# Side chains at the interface with a DM13 domain

The target is a DM13 domain-containing protein from a marine sediment metagenome.

Target sequence: MAREDLTLNAITTDGVVHTPVAAAADGNMFRNSGRLFLLVTNAHGSEARTLTFPTPSQIGGLDIEDPAVVVAAGTTMLIGPFRPLLFNQVSGDDIGRVYIDYNDAADLIVAMYQM

Starting minibinder: SYDAPYEFDLLVPPNTEFEIFHDGNKVATVTSDENGILKVPLAKNGLYTIKAGDKEKKLELKLFDQ

Predicted complex (target, then binder):
Amino acid sequence: MAREDLTLNAITTDGVVHTPVAAAADGNMFRNSGRLFLLVTNAHGSEARTLTFPTPSQIGGLDIEDPAVVVAAGTTMLIGPFRPLLFNQVSGDDIGRVYIDYNDAADLIVAMYQM
Amino acid sequence: SYDAPYEFDLLVPPNTEFEIFHDGNKVATVTSDENGILKVPLAKNGLYTIKAGDKEKKLELKLFDQ
């Protein structure tokens, strides 16, 4: 089991490259700059999906609850930004990455976008 | 006035005017450039509706830093 890495999609004046991918069943992750947003579409006809973004760091010695975002059926949502101090993994092979967990990855289409 | 700290680039038909609504209120009119890039100003959480003529797209915004 491993989270799959998402790569940044670029928009330029000469064209737009969107490489949306299916959300991975075991979660996704991305290298975070602090300026990134997740673009997510829930293509299901009636069921919502919940995305959770683990917060491994503590602020002032206090645990920060992992934010959860509900994406209603048939909607597209832009989520972010991800402050590195709050969201970046701080140890292991994924230092500098942010984790994305799904209650159900089915019918979710995701892309990373920098503003 | 509508100050937007974020701007989302959306690929649309080129040189086309769009009306931008936030939770039902018009907040901007923006024209796509020759490359089809529409710069959608985003300021507050909620539902954005991006309209051109009879066509519309919806985009929900969830800001973590508000």

Nothing here comes from an assay: the structures and all effects on binding are predictions.

## The binder's first, fourth and sixth strands

The starting design is our first template. Its Asp9 touches target Ile11 and hydrogen-bonds to Tyr113, its Lys58 grazes target Thr76, and its Lys62 lies against target Val69, Met77 and Ile79, bonding backbone to backbone with Leu78 and Gly80. Does changing aspartate 9 to leucine, lysine 58 to isoleucine and lysine 62 to valine sacrifice binding strength? Yes, predicted strength falls sharply. The mutant has no reliable placement on the target, so the responsible replacement is unclear.

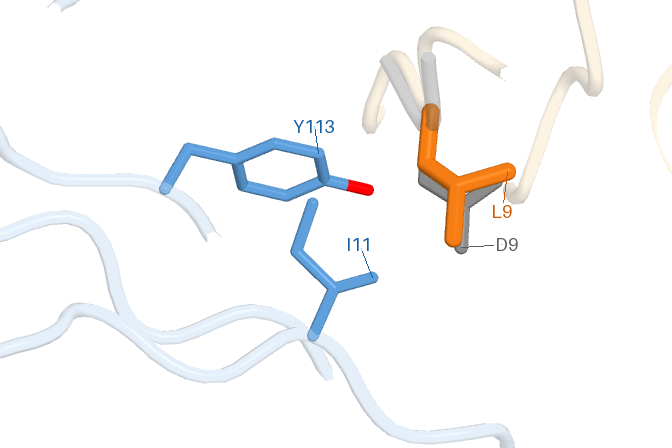
Aspartate 9 to leucine, overlaid on the template's pose near target Ile11 and Tyr113, with the old side chain gray, the new one orange and target residues blue. These views use one predicted model apiece and draw its polar contacts as dashes; a bond that most other predictions lack is treated as absent in the text.

Binder Leu11 touches target Val16, and binder Leu63 rests on target Phe37. Does a mutant with leucine 11 to valine and leucine 63 to lysine lose affinity? Yes, it loses a great deal of predicted affinity. Its position becomes uncertain, perhaps because a charged lysine is a poorer neighbour for that aromatic ring.

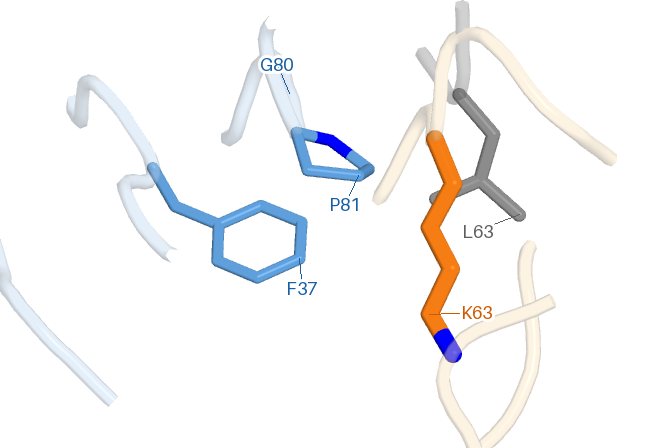
Leucine 63 to lysine, near target Phe37, Gly80 and Pro81.

Binder Ile37 contacts target Ile11, while Lys58 only brushes target Thr76. Do isoleucine 37 to tyrosine and lysine 58 to tyrosine make a better or a worse binder? A much worse one, by prediction. No convincing complex forms, and the light original contacts do not explain why.

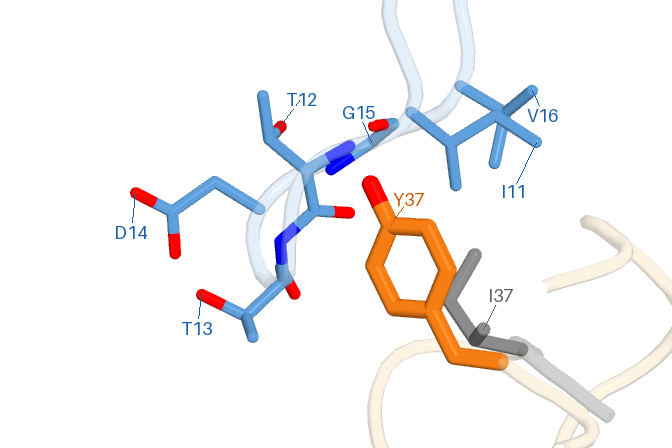
Isoleucine 37 to tyrosine, overlaid on the template's pose beside target Ile11 through Val16.

Binder Tyr6 lies against target Phe37, Pro81 and Met115, while Leu11 and Ile37 touch target Val16 and Ile11 respectively. With tyrosine 6 to methionine, leucine 11 to isoleucine and isoleucine 37 to phenylalanine, is the binder stronger or weaker? Weaker, the prediction says.

Met6 keeps target Phe37 and Met115 but misses Pro81. The binder's new Ile11 shifts to target Val17, its new Phe37 adds target Gly15, and its Asp65 reaches target Arg83. These additions may not make up for losing a flat ring against the proline.

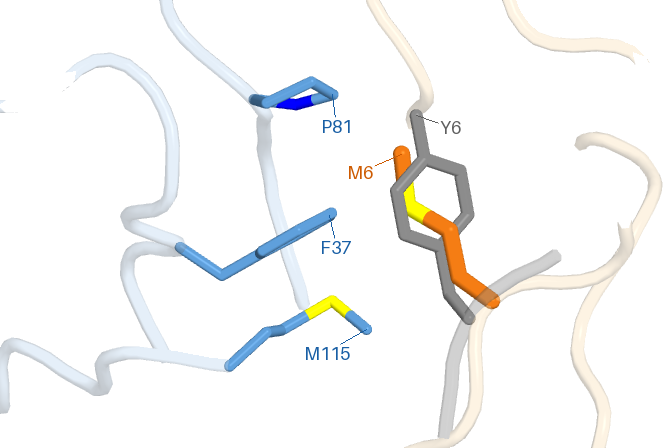
Tyrosine 6 to methionine, near target Phe37, Pro81 and Met115.

Binder Pro5 has no lasting contact, Asp9 meets target Ile11 and Tyr113, and Glu60 touches target Met77 while pairing its backbone with Thr76 and Leu78. Does the design bind better or worse after proline 5 to lysine, aspartate 9 to glutamate and glutamate 60 to methionine? Better, as modelled, and all three enter the template.

Lys5 also lacks steady contact, and Glu9 keeps only a backbone hydrogen bond to target Tyr113. Met60 retains its predecessor's contacts. Its nonpolar side chain may suit target Met77 better than a carboxylate does, though its share of the gain is unknown.

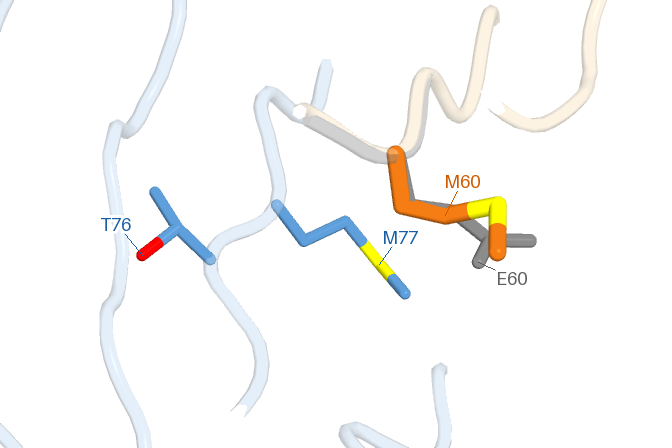
Glutamate 60 to methionine, beside target Thr76 and Met77.

## Around target Leu78 and Tyr113

Binder Lys62 runs along target Val69, Met77 and Ile79, and Leu63 covers target Phe37. True or false: lysine 62 to methionine with leucine 63 to aspartate outperforms the template? False, it is predicted to fall far short. The binder finds no dependable position. Aspartate is a plausible culprit, since it is costly to shield from water and poor at extending a strand.

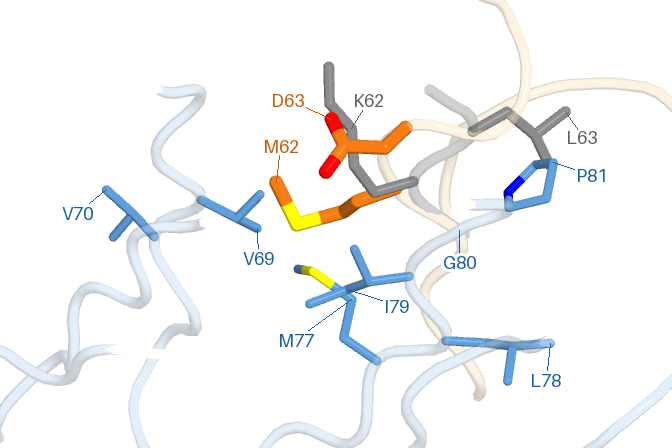
Lysine 62 to methionine and leucine 63 to aspartate, overlaid on the template's pose near target Val69, Val70 and Met77 through Pro81.

Binder Phe8 sits against target Leu78, Tyr113 and Met115, and Lys62 pairs with the target backbone at Leu78 and Gly80. Do phenylalanine 8 to leucine and lysine 62 to phenylalanine sacrifice strength? Yes, the computed loss is large, and no clear binding mode remains. Both new residues are hydrophobic, so shape may matter: leucine offers less surface than the ring it replaces.

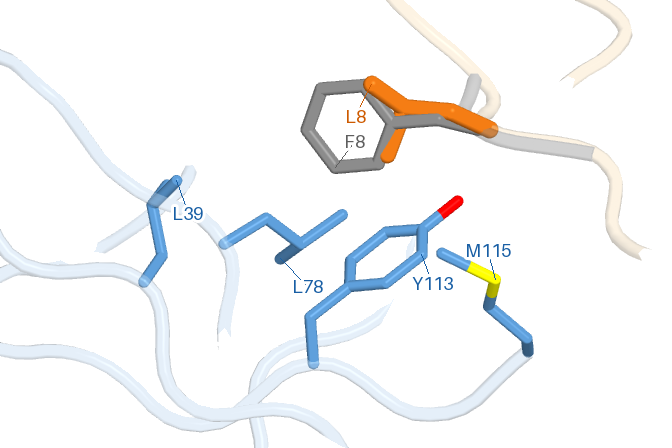
Phenylalanine 8 to leucine, overlaid on the template's pose near target Leu39, Leu78, Tyr113 and Met115.

Binder Tyr6 and Leu63 share target Phe37, with Tyr6 also reaching Pro81 and Met115, while binder Leu59 touches target Thr76 and Leu78. Is affinity lost with tyrosine 6 to proline, leucine 59 to phenylalanine and leucine 63 to alanine? Yes, expected affinity drops steeply. The complex is unresolved, possibly because both side chains covering target Phe37 shrink at once.

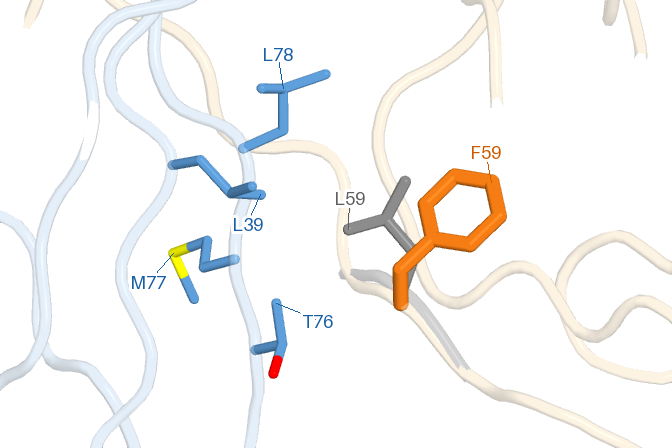
Leucine 59 to phenylalanine, overlaid on the template's pose near target Leu39, Thr76, Met77 and Leu78.

Binder Glu9 has a backbone hydrogen bond to target Tyr113, and Leu10 has no persistent contact. Do glutamate 9 to proline and leucine 10 to methionine give a better or a worse binder? A better one, by prediction, and the template takes both.

Pro9 gives up the hydrogen bond and nestles against target Ile11, while Met10 still makes no steady contact. The proline ring may help by supplying nonpolar surface and stiffening the chain.

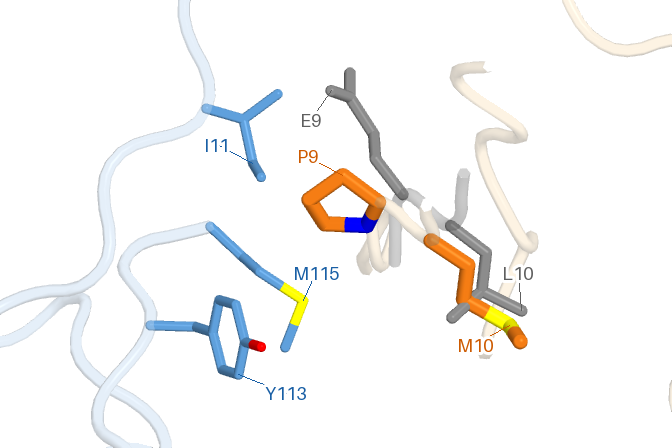
Glutamate 9 to proline and leucine 10 to methionine, near target Ile11, Tyr113 and Met115.

Binder Phe8 now contacts target Leu39, Leu78, Tyr113 and Met115, with Leu61 on target Leu78 and Leu63 on target Phe37. Would phenylalanine 8 to histidine, leucine 61 to alanine and leucine 63 to glutamine leave it stronger or weaker? Far weaker, as computed, with no trustworthy docking. Each replacement is smaller or more polar, which probably suits this oily surface poorly.

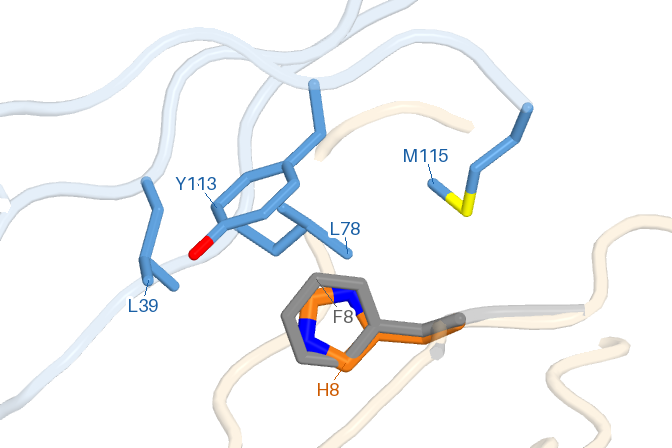
Phenylalanine 8 to histidine, overlaid on the template's pose near target Leu39, Leu78, Tyr113 and Met115.

## The Phe64 pocket and the binder's loops

Binder Leu42 skims target Leu78. Binder Phe64 sits among target Phe53, Pro67, Val69, Ile79, Gly80, Phe82 and Phe87, with a backbone bond to Gly80. Is binding better or worse after leucine 42 to alanine and phenylalanine 64 to alanine? Much worse, in the prediction, and the binder's location is uncertain. A methyl group would leave that hydrophobic pocket largely empty, though losing Leu42 could also disturb the binder's fold.

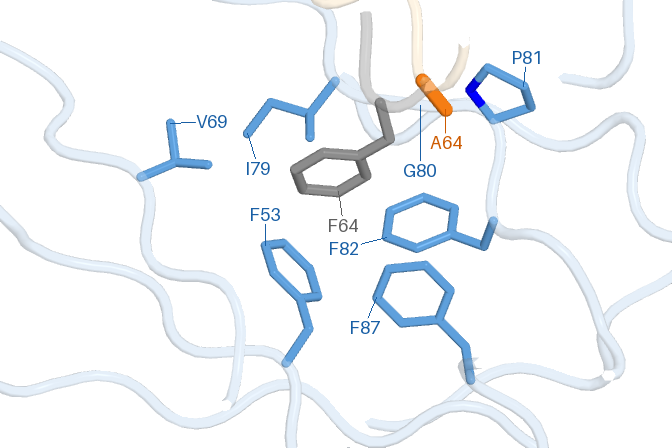
Phenylalanine 64 to alanine, overlaid on the template's pose among target Phe53, Val69, Ile79, Phe82 and Phe87.

Binder Leu59 touches target Thr76 and Leu78, and Phe64 fills the pocket. True or false: leucine 59 to phenylalanine with phenylalanine 64 to tyrosine beats the template? False, the two are predicted to roughly tie, so the template stays.

Phe59 keeps the same partners, suggesting it was not the main problem in its earlier mutant. Tyr64 loses packing against target Val69 and Gly80 but keeps the backbone bond and aromatic neighbours. The pocket seems to accept either ring.

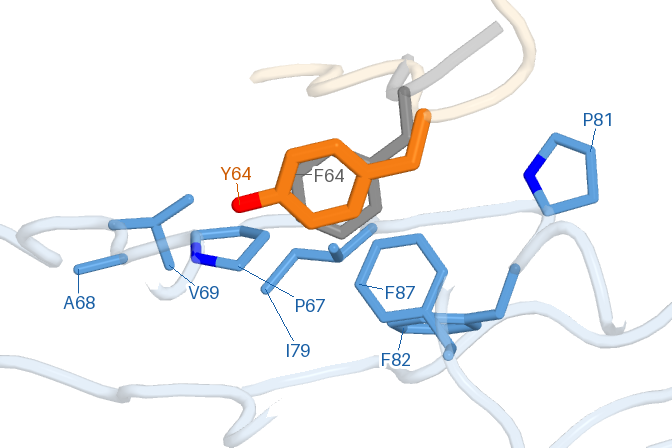
Phenylalanine 64 to tyrosine, near target Pro67, Val69, Ile79, Phe82 and Phe87.

Binder Asp3 and Asn45 lie in loops without steady target contact. Do aspartate 3 to glutamate and asparagine 45 to serine sacrifice strength? No, predicted strength improves, and both join the template. Neither new residue engages the target, and binder Lys62 stops touching target Met77, so the contacts leave this gain unexplained.

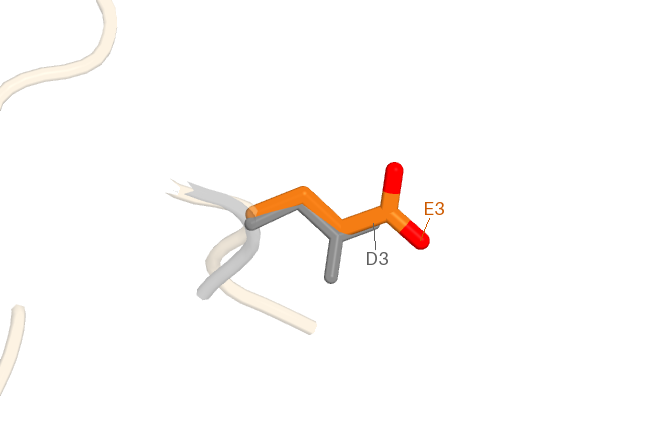
Aspartate 3 to glutamate, with no target residue close enough to draw.

Binder Pro9 touches target Ile11, Phe64 occupies the pocket, and Asp65 leans on target Pro81. Do proline 9 to glutamine, phenylalanine 64 to glutamate and aspartate 65 to asparagine cost affinity? Yes, modelled affinity falls a long way, and no credible arrangement emerges. Burying a carboxylate among hydrophobic side chains is the likeliest difficulty.

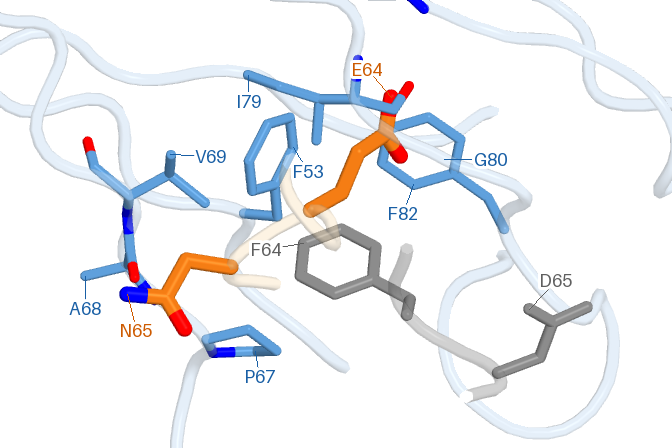
Phenylalanine 64 to glutamate and aspartate 65 to asparagine, overlaid on the template's pose near target Phe53, Val69, Ile79 and Phe82.

## The rim, the sixth strand and the pocket

Binder Leu11 now just grazes target Val17, and Ala52 has no regular contact. Do leucine 11 to glutamate and alanine 52 to valine make a better or a worse binder? Neither, it is predicted to be comparable, and the template is unchanged. Glu11 touches target Val16 and hydrogen-bonds to its backbone, while Val52 gains no contact. At the rim, the new bond may do little more than replace one with water.

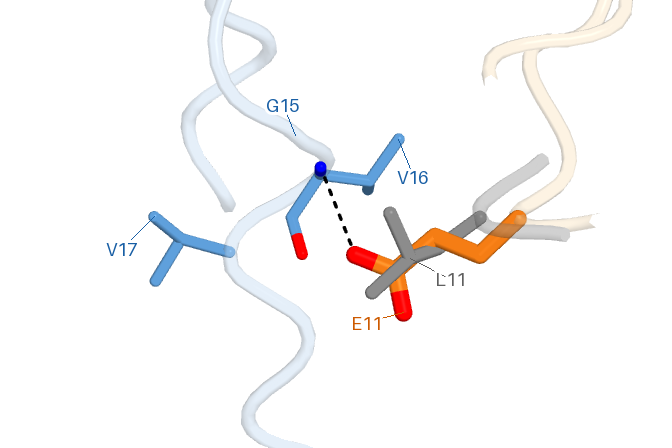
Leucine 11 to glutamate, near target Gly15, Val16 and Val17.

Neither Phe21 nor Glu34 of the binder steadily touches the target. Would phenylalanine 21 to tyrosine and glutamate 34 to lysine make it stronger or weaker? Neither, expected binding is about the same, and they are not kept. Both remain outside the interface, which may be why even a charge reversal passes unnoticed.

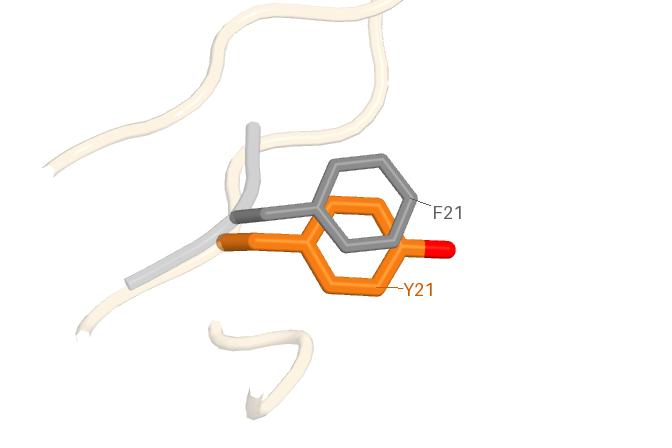
Phenylalanine 21 to tyrosine, with no target residue within drawing range.

Binder Leu59 rests on target Thr76, and Leu61 on target Leu78. Is binding better or worse after leucine 59 to methionine and leucine 61 to serine? Far worse, as modelled.

Met59 moves to target Leu78, and Ser61 hydrogen-bonds to that residue's backbone. Meanwhile binder Phe8 loses target Leu39, and Phe64 loses target Pro81. The new bond appears to be poor compensation for leucine's hydrophobic bulk.

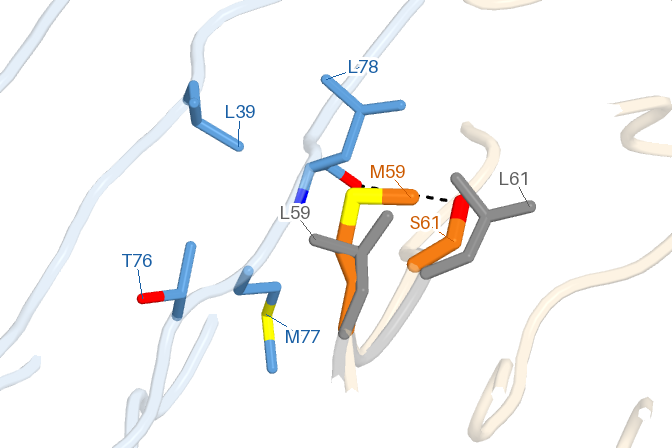
Leucine 59 to methionine and leucine 61 to serine, near target Leu39, Thr76, Met77 and Leu78.

Binder Leu63 contacts target Phe37, and Phe64 fills the pocket. True or false: leucine 63 to phenylalanine with phenylalanine 64 to leucine outperforms the template? False, it is predicted to do much worse.

Phe63 still meets target Phe37, and binder Asp65 picks up target Arg83. Leu64 holds only target Ile79, Gly80 and Phe82, losing Phe53, Pro67, Val69, Pro81 and Phe87. Leucine seems too short to reach across the pocket.

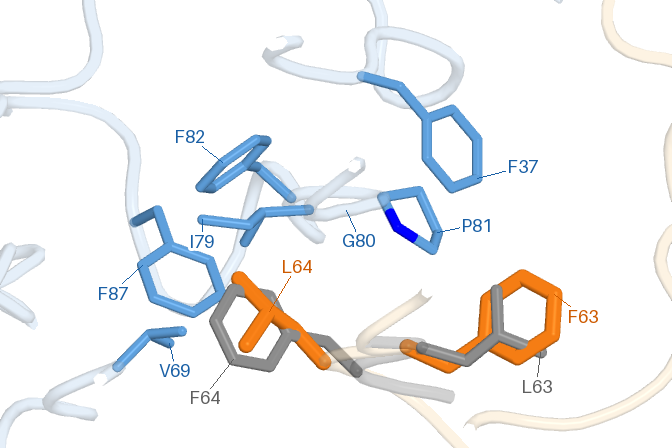
Leucine 63 to phenylalanine and phenylalanine 64 to leucine, near target Phe37, Val69, Ile79, Phe82 and Phe87.

## What the target asks of a binder

The best design carries Glu3, Lys5, Pro9, Met10, Ser45 and Met60. It has a confidently modelled interface and is predicted to bind far better than the start.

Final sequence: SYEAKYEFPMLVPPNTEFEIFHDGNKVATVTSDENGILKVPLAKSGLYTIKAGDKEKKLMLKLFDQ

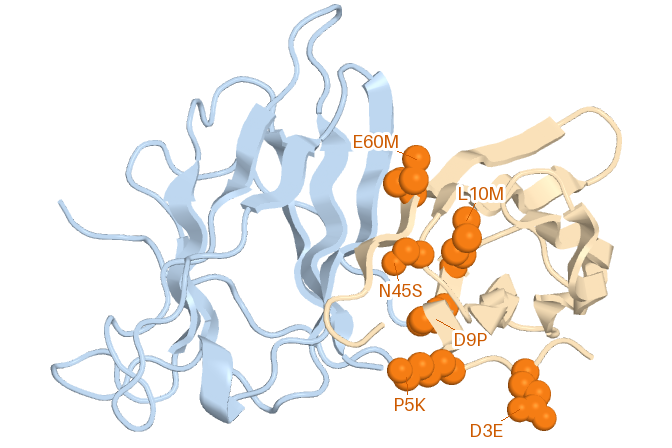
The final complex, with the target pale blue, the binder pale orange and side chains that differ from the start as orange spheres.

The predictions favor a binder strand that pairs, through positions 60, 62 and 64, with the backbone of target Thr76, Leu78 and Gly80. They favor phenylalanine or tyrosine at binder position 64, reaching target Phe53, Phe82 and Phe87. Alongside, they favor the binder's aromatic Tyr6 and Phe8 against target Met115 and its neighbours, Leu61 on target Leu78, and Leu63 on target Phe37. Nonpolar Met60 and Pro9 accompany gains, while binder positions 11 and 59 allow some variety.

The predictions argue against small or polar side chains at binder positions 8, 61 and 63, and against giving up the rings at 6 and 64. Every mutant that replaces Lys62 or Leu63 also fares badly. Because replacements always come in groups, these preferences are inferences, strongest where lost hydrophobic contacts accompany weaker predicted binding.